# Fitting an antibody to a mixed surface on a GAF domain protein

A surface that mixes hydrocarbon with charge poses two problems: an antibody must cover the nonpolar side chains, and give buried polar groups partners to replace lost water. Here that surface belongs to a GAF domain-containing protein from a Verrucomicrobiota bacterium. All structures and binding outcomes below are computed predictions, not measurements.

Target: MQPVRANFLPHPELARRRPLLQDYLAELSRAITPANFLSISGAHVSQILQDMFQHVGADEGSIWLLDNPKTHLIVAYNSGPDAETIVGFKQPLTRGIVSMVAATEQPVVENQVFKNAEHSPNLDRITHKTTYAMMVVPFYILEHLHGVVSCVQLTSITSEDGRPVLVGNEPLGFERSDLDSFRKGIGVISQLIDFRLFKQALGWV

Starting antibody Fv: VH: EVQLVESGGGLVKPGGSLRLSCAASGYTYSTYSMHWVRQAPGKGLEWIGYIHREIELSHYNEKFKTRFTISVDKAKNSAYLQMNSLRAEDTAVYYCTRTGRNTAYLAYWGQGTLVTVSS VL: DIQMTQSPSSLSASVGDRVTITCRASEDIIGFLAWYQQKPGKVPKLLIYDADILQTGVPSRFSGTGSGTDYTLTISSLQPEDVATYFCQQRYSPSPTFGQGTKLEIK

Numbering is sequential along each chain. Each round mutates the parent sequence, meaning the best design so far.

## Round 1: heavy-chain I55L + A104N

Heavy-chain I55, in CDR-H2, rests on target L93, while A104, in CDR-H3, grazes target residues 104–106. The variant is predicted to bind far more avidly than the starting design, and becomes the parent sequence.

L55 reaches target L66, K70 and L93, and N104 hydrogen-bonds to target Q106 and the T104 backbone. Broader packing and new polar bonds may both help, outweighing a lost salt bridge between light-chain D50 and target R183.

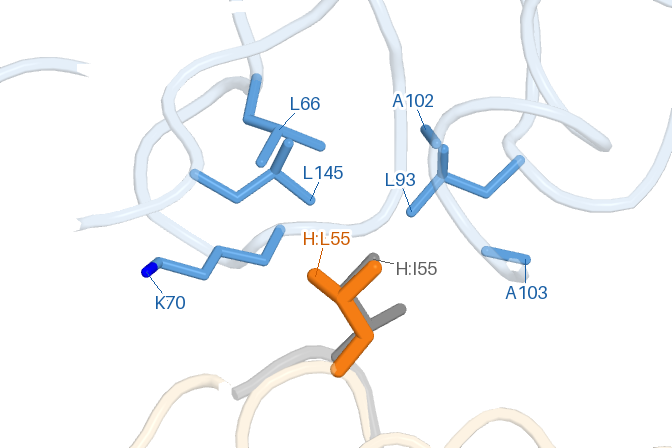
Heavy-chain I55L near target L66, K70 and L93, with the old side chain gray, the new one orange and target residues blue. Each close-up shows one of several predicted models, with close polar atoms joined by dashes; a bond that most other predictions lack is treated as absent in the text.

## Round 2: heavy-chain L55F + L57P

Heavy-chain L55 covers target L66, K70 and L93; L57 lies against target L93 and A103. Built from the parent sequence, this variant is predicted to be much the weaker binder and is dropped.

No reliable complex emerges. Phenylalanine may be too bulky, or proline may distort CDR-H2.

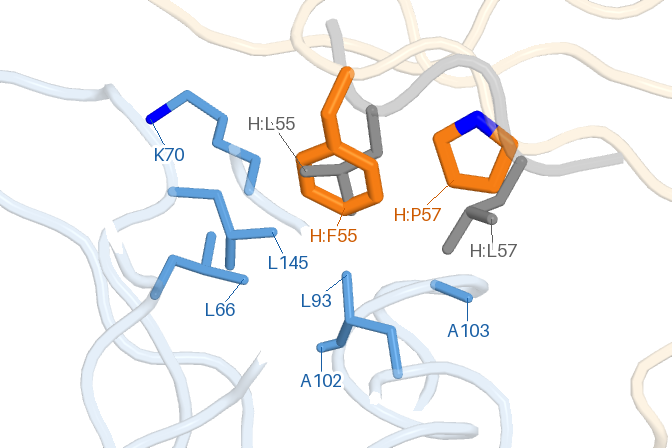
Heavy-chain L55F + L57P near target L66, K70, L93 and A103.

## Round 3: heavy-chain E54R

Heavy-chain E54 forms a salt bridge with target K70. For predicted binding, E54R is very harmful, so glutamate stays.

The variant cannot be placed with confidence. Reversing the charge presumably turns attraction to the lysine into repulsion.

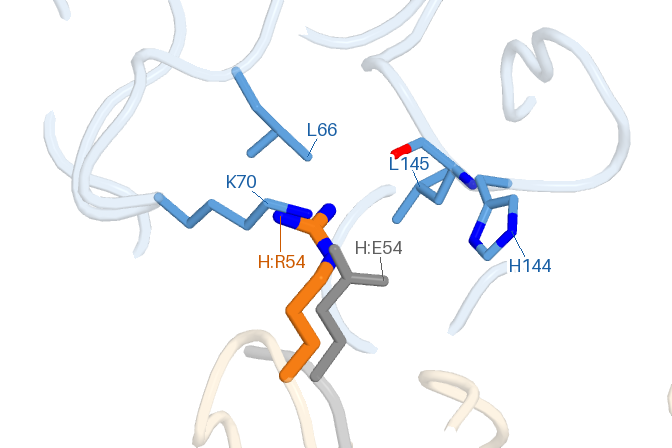
Heavy-chain E54R, laid onto the earlier design's pose, near target K70 and H144.

## Round 4: heavy-chain Y32N + light-chain P94F

Heavy-chain Y32, in CDR-H1, has no lasting target contact; light-chain P94, in CDR-L3, touches target M100. The variant is expected to bind more avidly than the parent sequence, and replaces it.

N32 hydrogen-bonds to target E105, while F94 spreads across target M100, V101 and V108. An aromatic ring plausibly buries more of this nonpolar patch, though the asparagine may share the credit.

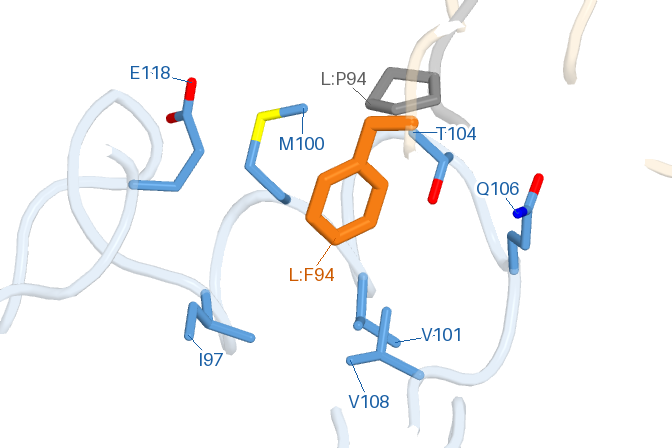
Light-chain P94F near target I97, M100, V101 and V108.

## Round 5: heavy-chain H52N

Heavy-chain H52 packs against target A103 and E105, hydrogen-bonding to the latter. The variant is modelled as neither stronger nor weaker in binding, so histidine stays.

N52 keeps the E105 bond and adds bonds to the target backbone at A102 and A103. The loss of several light-chain contacts may offset these.

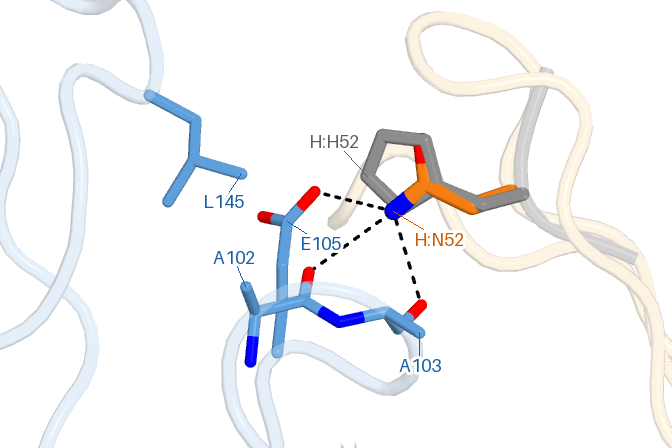
Heavy-chain H52N near target A102, A103 and E105.

## Round 6: heavy-chain R53L

Heavy-chain R53 makes no consistent contact with the target. R53L is beneficial for predicted binding and joins the parent sequence.

L53 makes none either. Heavy-chain T31 and S33 settle against target E105 and T104, while light-chain D50 loses a salt bridge to target R176. The loops may have shifted, but the contacts do not clearly explain the gain.

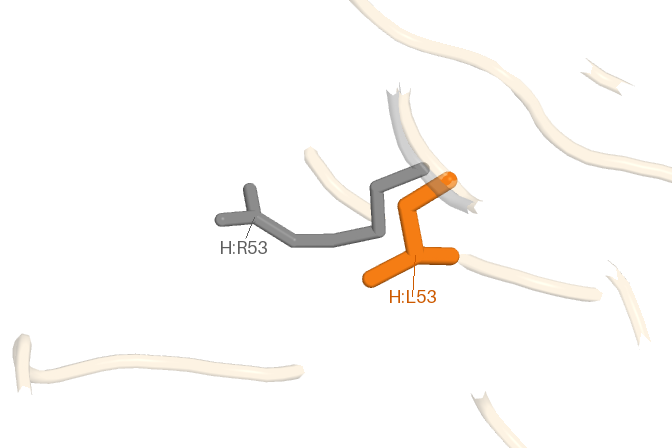
Heavy-chain R53L, with no target residue close enough to be drawn.

## Round 7: heavy-chain T99M + Y105F

In CDR-H3, T99 brushes target T104, and Y105 has no regular target partner. The variant is expected to bind about as well as the parent sequence, and is set aside.

M99 reaches target Q106, while F105 remains unengaged. Methionine may gain little from lying against a polar side chain.

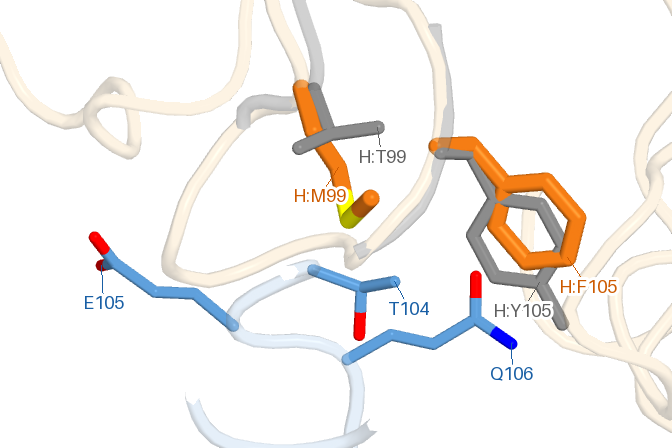
Heavy-chain T99M + Y105F near target T104, E105 and Q106.

## Round 8: light-chain I30L + P96L

Light-chain I30, in CDR-L1, leans on target R176; P96 has no stable target contact. The variant is predicted to be neither a stronger nor a weaker binder, and the parent sequence stands.

L30 switches to target V109, and L96 only skims target Q106. This looks like an even exchange of packing partners.

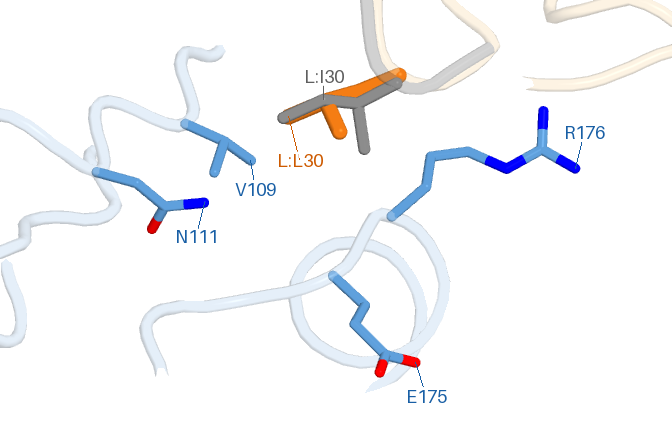
Light-chain I30L near target V109 and R176.

## Round 9: heavy-chain H52N + light-chain I30L

Heavy-chain H52 contacts target A103 and E105, and light-chain I30 contacts target R176. For predicted binding, the paired mutations are inconsequential, and neither is kept.

N52 bonds to target E105 and the A103 backbone, and L30 again meets target V109. Both positions appear to tolerate these alternatives.

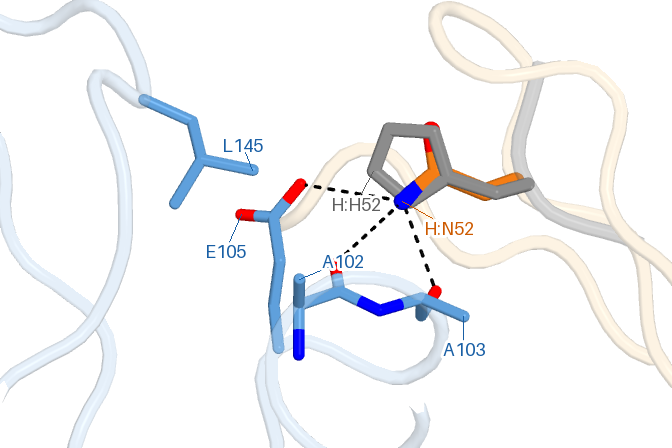
Heavy-chain H52N near target A102, A103 and E105.

## Round 10: heavy-chain S33A

Heavy-chain S33 sits against target T104. The variant is predicted to bind about as well as the parent sequence, which is retained.

Alanine makes the same contact, suggesting that the serine hydroxyl is dispensable.

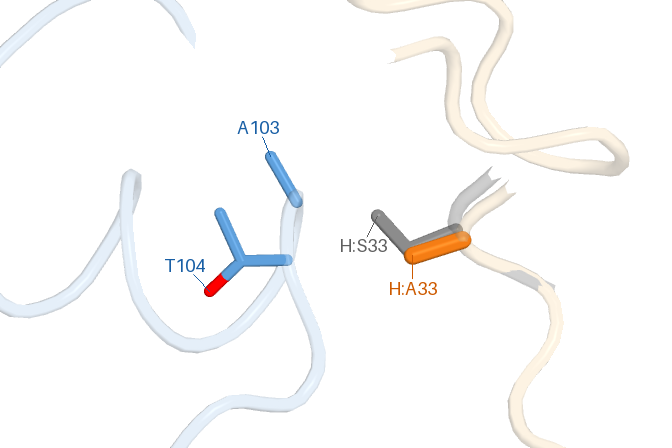
Heavy-chain S33A near target A103 and T104.

## Round 11: heavy-chain S33A + E56G

Heavy-chain S33 touches target T104, whereas E56, in CDR-H2, holds no persistent contact. This variant is computed to bind neither more nor less strongly, and is not carried forward.

A33 preserves the packing and G56 stays clear of the target. Unlike nearby E54, this glutamate has no salt bridge to lose.

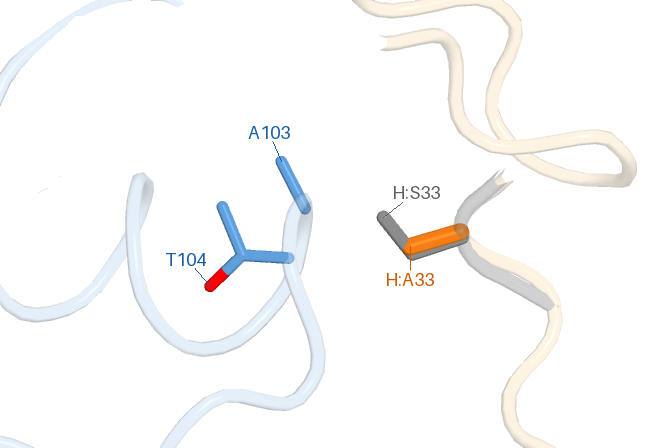
Heavy-chain S33A beside target A103 and T104.

## Round 12: heavy-chain L55Q + light-chain Y92N

Heavy-chain L55 now nestles among target L66, K70, L93 and A102; light-chain Y92 lightly touches target residues 108–111. Together, the mutations are harmful to predicted binding and are discarded.

Q55 hydrogen-bonds to the target A102 backbone but packs only against L93, and heavy-chain L57 loses target A103. N92 just grazes target V109. A polar amide probably compensates poorly for lost leucine packing, although Y92N may contribute.

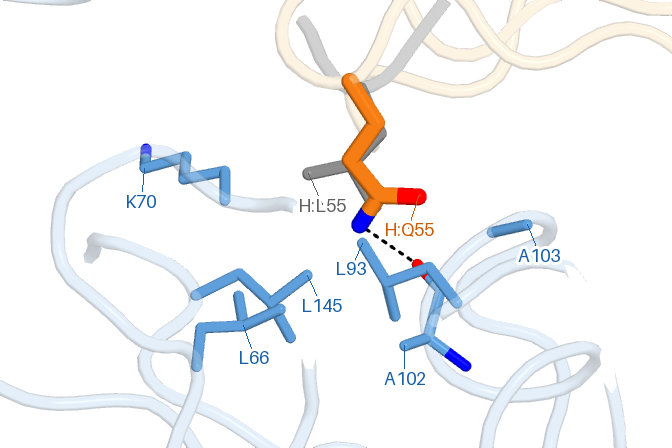
Heavy-chain L55Q near target L66, K70, L93 and A102.

## Round 13: heavy-chain H59L + R101T

Heavy-chain H59 touches target M100. R101, in CDR-H3, lies against target Y140 and hydrogen-bonds to the E143 backbone. The variant is predicted to bind less avidly than the parent sequence, and is dropped.

L59 still meets M100, but T101 loses both partners. Threonine's short reach is the likelier cause, though neither mutation is tested alone.

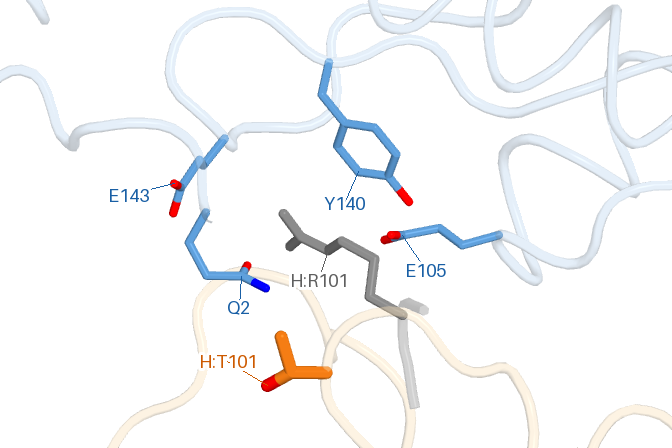
Heavy-chain R101T near target Y140 and E143.

## Round 14: heavy-chain T99M

Heavy-chain T99 makes only glancing contact with target T104. The variant is predicted to be neither the stronger nor the weaker binder, so threonine remains.

M99 again meets target Q106, and the heavy-chain R101 backbone bonds to target R183. As in round 7, added contacts seem to bring no net benefit.

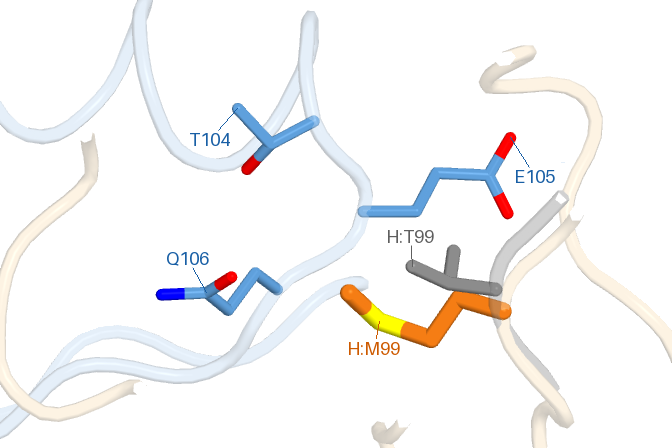
Heavy-chain T99M near target T104, E105 and Q106.

## Round 15: heavy-chain H52N + N102E

Heavy-chain H52 engages target A103 and E105, while N102, in CDR-H3, is at the fringe of target R183. For predicted binding, the pair is inconsequential and is not adopted.

N52 repeats its bonds from round 5. E102 forms no salt bridge with R183, so opposite charge apparently offers little without close contact.

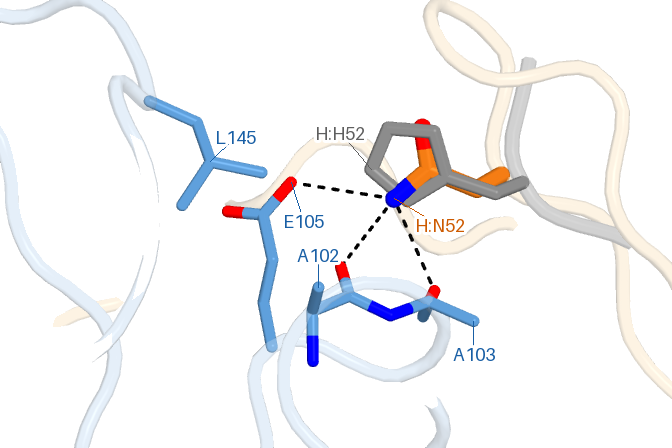
Heavy-chain H52N beside target A102, A103 and E105.

## The final design

The best design, from round 6, carries heavy-chain Y32N + R53L + I55L + A104N and light-chain P94F. Its interface is modelled with confidence, and its predicted binding is far stronger than the starting design's.

Final Fv: VH: EVQLVESGGGLVKPGGSLRLSCAASGYTYSTNSMHWVRQAPGKGLEWIGYIHLELELSHYNEKFKTRFTISVDKAKNSAYLQMNSLRAEDTAVYYCTRTGRNTNYLAYWGQGTLVTVSS VL: DIQMTQSPSSLSASVGDRVTITCRASEDIIGFLAWYQQKPGKVPKLLIYDADILQTGVPSRFSGTGSGTDYTLTISSLQPEDVATYFCQQRYSFSPTFGQGTKLEIK

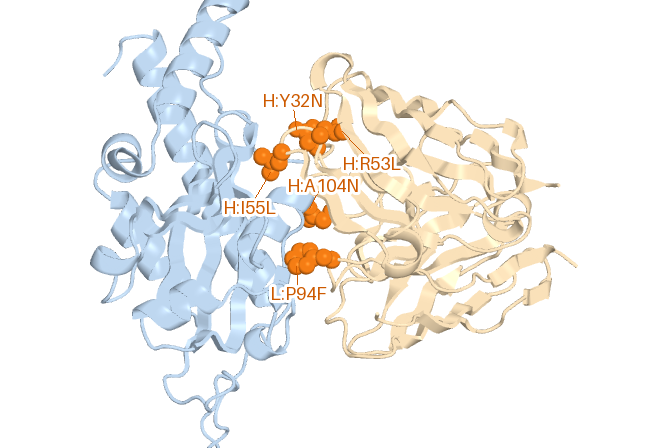
The final complex, with the target pale blue, the antibody pale orange and side chains that differ from the start as orange spheres.

## What this target wants

The predictions favor nonpolar cover on two patches: heavy-chain L55 and L57 around target L93, and aromatic light-chain F94 over the target's I97–V101 helix and V108. Light-chain F32 adds packing against target V109, R176 and L179.

Around these, they favor well-placed polar groups. On the heavy chain, that means an acid at 54 for target K70, histidine or asparagine at 52 for E105, and a long arginine at 101 for Y140 and E143. Heavy-chain N32 and N104 end up bonding to target E105 and R183, though neither is tested alone. Heavy-chain 33 accepts serine or alanine, and 53 favors leucine over arginine for unclear reasons.

The clearest thing to avoid is arginine facing target K70. With less certainty, because the mutations come in pairs, the predictions also disfavor phenylalanine or glutamine at heavy-chain 55, proline at 57 and a short side chain at 101.